# Fitting a nanobody to a Streptomyces I42 protease inhibitor

Exposed strands pose a chemical problem: a binder must cover their nonpolar side chains while satisfying the charges and backbone groups in between. This site, on a Streptomyces protease inhibitor of the I42 family, mixes valine and isoleucine with aspartate, arginine and glycine in its strands and neighboring loops. Every structure and outcome here is computed, and none comes from a binding experiment.

Target: MTREGPTSEVTAFGGSVVIQLPESPTTGYRWELEGENDRVHIASSTFEEIRHAERLAGGGGMRIVRLDVIGAEPLRLGFALRRQWDTEPIERRVVVVTFAD

Starting nanobody: DVQLVESGGGLVQAGGSLRLSCAASGFTFSDYSMYWGRQAPGKGREWVSGILAYSGTTAYASSVKGRFTISRDNAKNTLYLQMNNLKPEDTALYYCVKSGFSPASRSSDPSSYSYWGQGTQVTVSS

Here is the predicted structure of the unmutated complex.
């Protein structure tokens, strides 16, 4: 059963955009962009751990997705949270990319 | 380190053509998506056209689609914009823009998300 997560907005700067999605590295679930989109180039997807004294071992962090986008109209990007071999995600989110100006 | 040098601007009458070039250095040109932006007097910067790294997919602002053509020559580290059927509203300073990201990118600093050249002036008279 797939949860519909929040919709968020980010602003592209010069065609570049950084999208940050919360992720736990120990669960095997990863955020990935759904579908092909010819307006988007995925430059990298990396994980950054958030470490605080009050967090449990193997705590959470952020999936950092770095995109190049083309076009001037707002762009709706769907992301899915799933394990590599699952066919169905456990959550989906929409990120709306707008362009600075 | 990174340099983007635009050229090919000038004064042209409406209906004319110009070809802009952007000579790039200081980075592996073929790894980066590239864009053209412009700024008309008294207005903010406007995205004009882009070409994605690797796939080479292109896109255009609606105001220039059908008249402008973006292209790149990775062997010469050069980005181009062919501008045909120019109109007075195309008058602007045109900028070459490098994406901040490549497959090898490690930066998360916002100031490295894109890099803009100095620009080349295009003036279209009626």
């Amino acid at each position: 059963m797939t949860r519909e997560g929040p919709t968020s907005e980010v602003t592209a700067f010069g065609g570049s955009v950084v999208i940050q999605l919360p992720e736990s590295p120990t669960t095997g679930y990863r955020w990935e962009l759904e579908g092909e989109n010819d307006r988007v180039h995925i430059a990298s997807s990396t994980f950054e751990e958030i470490r605080h004294a009050e967090r449990l071992a193997g705590g959470g962090g952020m999936r950092i997705v770095r995109l190049d986008v083309i076009g001037a109209e707002p762009l709706r990007l769907g992301f899915a949270l799933r394990r590599q071999w699952d066919t169905e995600p456990i959550e989906r989110r929409v990120v709306v990319v707008t362009f600075a100006d | 380190d990174v340099q983007l040098v635009e050229s090919g601007g000038g004064l042209v009458q409406a209906g004319g053509s110009l070809r802009l070039s952007c000579a790039a250095s200081g980075f592996t040109f073929s790894d980066y998506s590239m864009y053209w932006g412009r700024q008309a007097p008294g207005k903010g910067r406007e995205w004009v056209s882009g070409i994605l790294a690797y796939s080479g997919t292109t896109a255009y602002a609606s105001s220039v689609k059908g008249r402008f053509t973006i292209s790149r020559d990775n062997a010469k580290n050069t980005l181009y914009l062919q501008m045909n059927n120019l109109k007075p509203e195309d008058t602007a300073l045109y900028y070459c823009v490098k994406s901040g990201f490549s497959p090898a990118s490690r930066s998360s600093d916002p100031s490295s998300y894109s890099y803009w050249g100095q620009g080349t002036q295009v003036t279209v008279s009626s």

Numbering is sequential along each chain and follows no antibody scheme. All substitutions are in the nanobody, and each round is compared with the current lead, initially the starting design.

## CDR2 and the start of CDR3

Round 1, Thr57Ser + Asp109Ser, gives a large predicted gain and becomes the current lead. In CDR2, Thr57 rests against target Asp38 and Ile70; serine gives up Ile70 but hydrogen-bonds to the Asp38 backbone. Position 109 in CDR3 has no lasting target contact as either residue, although binder Arg106 now reaches target Thr46. The new bond could matter, as could removing a negative charge near several target carboxylates, but the two substitutions cannot be separated.

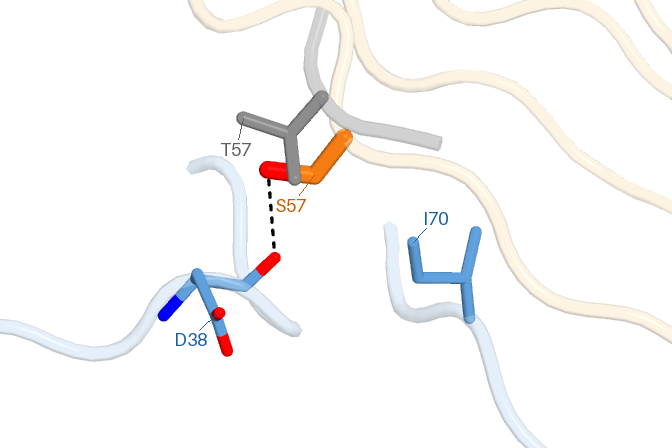
Thr57Ser beside target Asp38 and Ile70, with the old side chain gray, the new one orange and target residues blue. Dashes in these pictures mark polar contacts in a single prediction; some don't hold up in repeat predictions, and the text doesn't count them.

Round 2, Ser99Gly, scores below the current lead. The serine hydroxyl in CDR3 bonds to target Asp68, whereas glycine only brushes target Ser16. Binder Gly100 gains a backbone bond to Ser16, but binder Ala53 and Ser105 lose their contacts with target His41 and Arg66. Removing a carboxylate's partner and loosening the loop may both contribute.

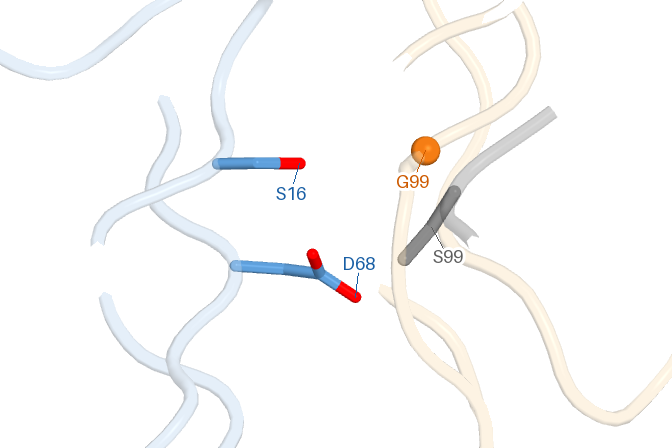
Ser99Gly with target Ser16 and Asp68.

Round 3, Thr58Ser, leaves the prediction essentially unchanged and is not kept. Both CDR2 residues merely graze target Ile70, so the threonine methyl seems to contribute little.

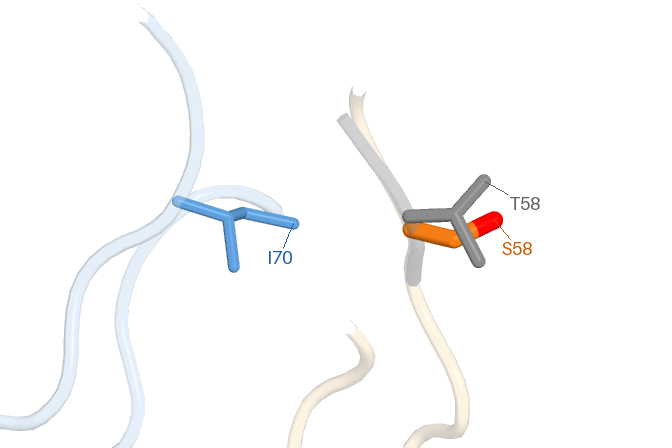
Thr58Ser with target Ile70.

## CDR3 along the target's strands

In round 4, Ser105Ala is disfavored by the calculation. Ser105 bonds through its backbone to target Arg66, while alanine sits only loosely near target Ser44, Thr46 and Arg66. Binder Arg106 also leaves Thr46, though binder Phe101 picks up target Val17. Alanine has the same backbone groups, so the serine side chain probably helps to position the loop.

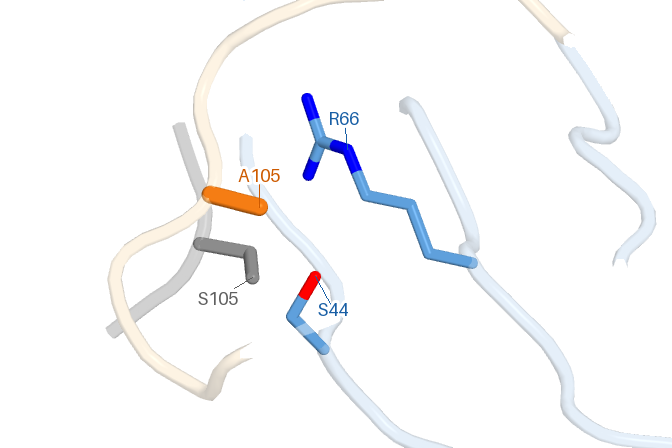
Ser105Ala with target Ser44 and Arg66.

Round 5, Ser105Lys, is also expected to hurt. The backbone bond to target Arg66 fades to a faint contact, and binder Arg106 again loses target Thr46. A short nonpolar residue and a long charged one thus cost the same contacts, which points to serine's role in local geometry.

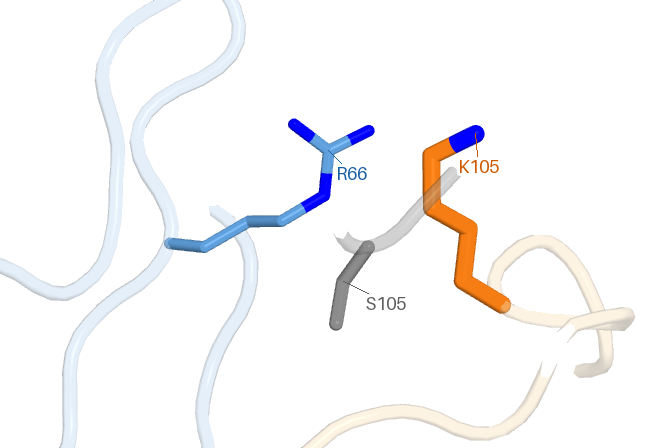
Ser105Lys with target Arg66, the old binder laid onto the new pose.

Round 6, Ser57Ile + Phe101Asp, scores about level with the current lead and is not adopted. Isoleucine still touches target Asp38 but has no hydroxyl to bond with its backbone. Phe101 covers target Ser16, Val18, Ala43, Arg66 and Leu67, whereas aspartate hardly reaches Arg66.

The pose also shifts: binder Tyr35 and Arg45 gain target Gly14 and Phe13, and binder Gly100 bonds to Ser16, while binder Ala53, Ser105 and Arg106 lose contacts. The rearrangement may offset the losses, so neither substitution can be called neutral alone.

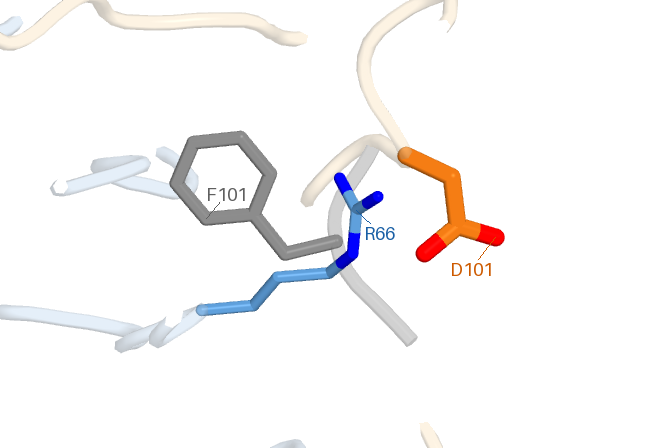
Phe101Asp with target Arg66, the old binder laid onto the new pose.

Round 7, Ser114Gly, brings a predicted loss. Near the end of CDR3, serine lightly touches target Phe13 and Gly14; glycine holds no contact, though binder Phe101 gains target Val17. Such small changes explain little, and added backbone flexibility is a possible cause.

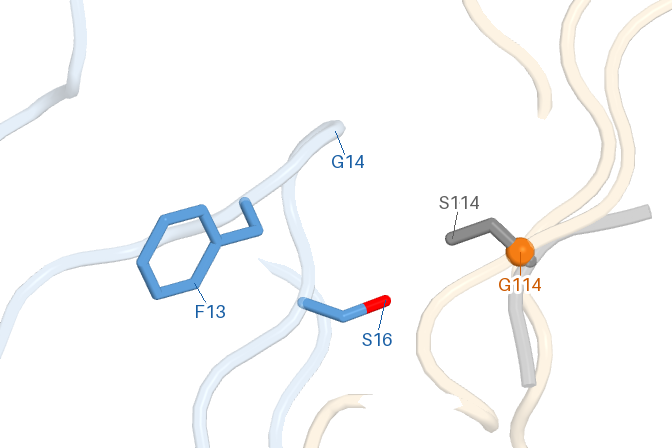
Ser114Gly with target Phe13, Gly14 and Ser16.

## Around target Asp38, Arg66 and Asp68

Round 8, Leu52Tyr, scores far below the current lead. The CDR2 leucine nestles among target Arg39, Val40, His41, Asp68 and Ile70, and with tyrosine the complex can no longer be modelled reliably. A longer, rigid ring with a polar tip probably does not fit this space.

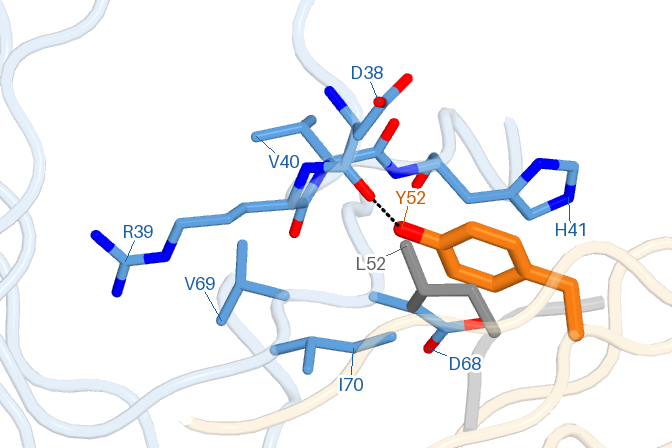
Leu52Tyr with target residues Asp38 to His41 and Asp68 to Ile70.

In round 9, Ser57Ile + Ser105Asp is strongly disfavored. The two serines make bonds with target Asp38 and Arg66, respectively, and the variant has no dependable binding arrangement to compare. Round 6 accommodates Ile57 and other replacements of Ser105 score lower, so suspicion falls on Asp105, but this pair does not isolate it.

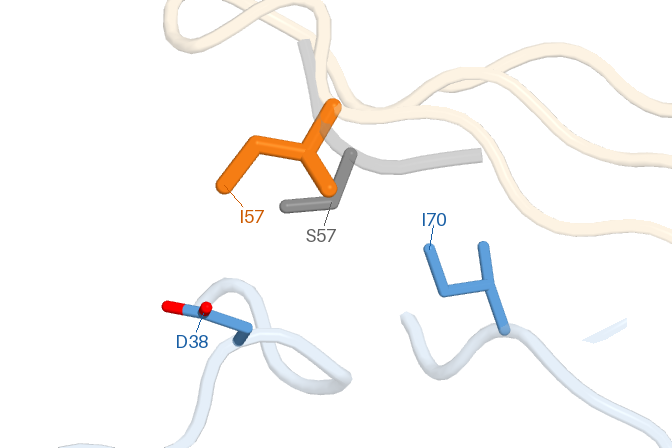
Ser57Ile with target Asp38 and Ile70.

Round 10, Ser33His, produces a large predicted loss. In CDR1, Ser33 lies against target Asp68 and hydrogen-bonds to it; with histidine, the binder's placement becomes uncertain. Histidine can also donate a hydrogen bond, so its bulk is the likelier problem.

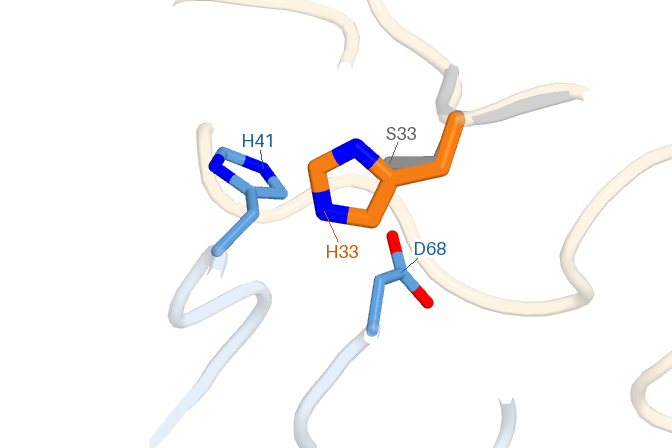
Ser33His with target His41 and Asp68, the variant laid onto the earlier design's pose.

## CDR loops near target Thr46 and Ile70

Round 11, Arg106Glu, is expected to hurt. The CDR3 arginine leans on target Thr46, while glutamate only skims target Glu48 and Arg66. The shorter side chain loses that packing, and its negative charge may be unwelcome beside Glu48.

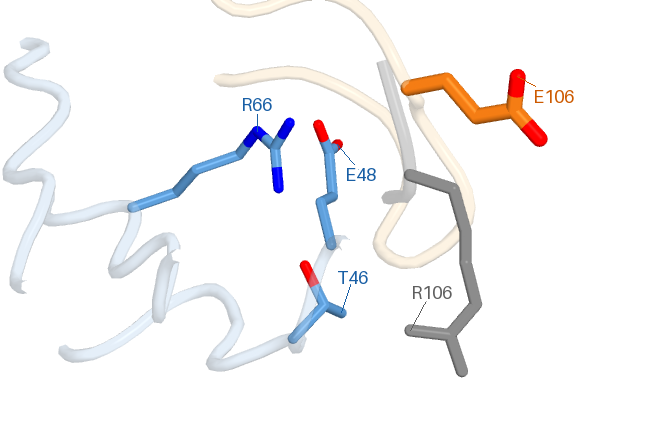
Arg106Glu with target Thr46, Glu48 and Arg66.

Round 12, Ile51Leu, makes no appreciable difference to the calculation and is not carried forward. Either CDR2 side chain has only marginal contact with target Ile70, consistent with an exchange of similar hydrophobic residues that the target scarcely senses.

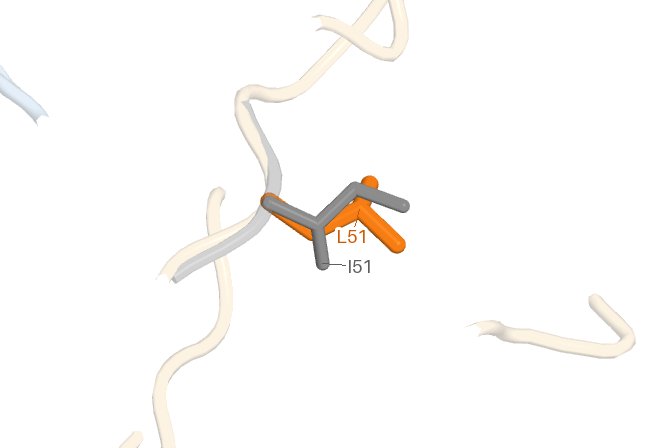
Ile51Leu, with no target residue close enough to be drawn.

Round 13, Tyr35Asp, falls far below the current lead. The CDR1 tyrosine packs against target Gly15 and Ile70 and bonds to the Gly15 backbone. Aspartate yields no trustworthy model of the complex. It plausibly leaves a gap and puts negative charge near backbone carbonyls and target Asp68.

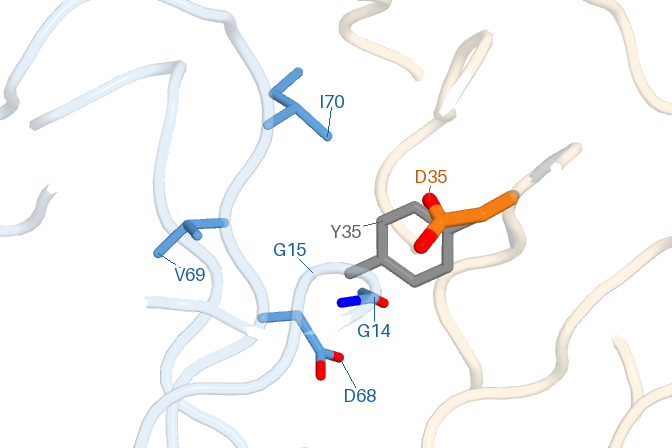
Tyr35Asp with target Gly14, Gly15, Asp68, Val69 and Ile70, the variant laid onto the earlier design's pose.

## CDR3 and CDR1 near target Gly15, Val18 and Ala43

Round 14, Ser102Gly, is favored by the calculation and becomes the current lead. Both CDR3 residues make only glancing contact with target Ala43 and Ser44. Elsewhere, binder Ser108 gains target Val18, and binder Phe101 loses target Leu67. Glycine allows backbone angles that are strained for serine, so the benefit may come from how the loop settles.

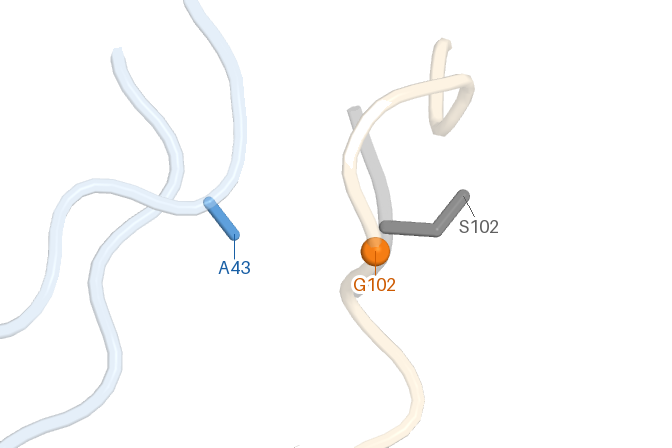
Ser102Gly with target Ala43.

Round 15, Tyr35His, scores above the current lead and replaces it. Tyrosine here packs against target Gly15 and bonds to the backbones of Gly15 and Val69; histidine only lightly touches these and target Gly14 and Ile70. Binder Ser114 gains Gly14, but binder Ala53 loses target His41 and binder Ser99 loses its bond to target Asp68. These contacts do not explain the gain. Taken with Tyr35Asp, it suggests that a ring without negative charge matters more than the tyrosine hydroxyl.

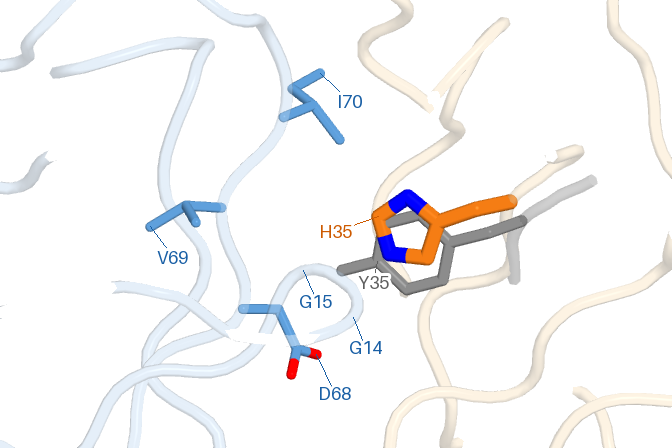
Tyr35His with target Gly14, Gly15, Asp68, Val69 and Ile70.

Round 16, Phe101Val, is expected to hurt greatly. Phenylalanine spans target Ser16, Val18 and Arg66. Valine loses Val18, adds target Ala43 and Leu67, and makes a backbone bond to Ser16. Binder Ser99 and Gly100 gain hydrogen bonds too, but binder Ser105 loses its bond to target Ser44, and binder Tyr113 loses target Phe13 and its Ser16 bond.

The ring may support this arrangement of CDR3, which extra hydrogen bonds do not replace. Round 6 does without it, but with another substitution, an earlier lead and a shifted pose.

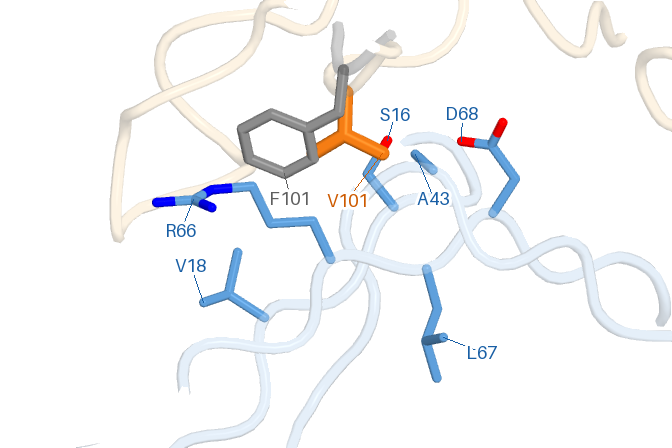
Phe101Val with target Ser16, Val18, Ala43, Arg66, Leu67 and Asp68.

## The whole interface

The best design comes from round 15 and carries Tyr35His + Thr57Ser + Ser102Gly + Asp109Ser. It scores far above the starting nanobody, and its interface is modelled with confidence.

Final nanobody: DVQLVESGGGLVQAGGSLRLSCAASGFTFSDYSMHWGRQAPGKGREWVSGILAYSGSTAYASSVKGRFTISRDNAKNTLYLQMNNLKPEDTALYYCVKSGFGPASRSSSPSSYSYWGQGTQVTVSS

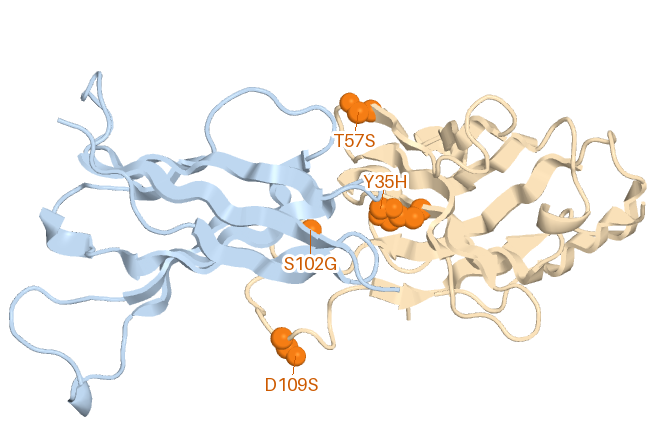
The whole final complex, with the target pale blue, the binder pale orange and side chains that differ from the start as orange spheres.

The predictions favor a compact hydrophobic residue at binder position 52, among target Val40, His41 and Ile70, and a small hydroxyl at 33 facing target Asp68. Binder Trp47 and Ala59 also cover Ile70, and binder Tyr54 meets His41, though these three are untested. Position 35 prefers a ring, with histidine ahead of tyrosine.

In CDR3, the modelled interface uses aromatic Phe101 and Tyr113 over target Ser16 and Val18, and the backbone of binder residues 105 to 107 to engage target Arg66. The calculation prefers serine at 99, 105 and 114, arginine at 106 and glycine at 102. Serines at 57 and 109 are favored as a pair, while conservative changes at 51 and 58 matter little.

The predictions argue against larger rings at binder positions 33 and 52, acidic residues at 35 and 106, and valine at 101. They also caution against using glycine indiscriminately, or judging a design by its hydrogen bonds alone.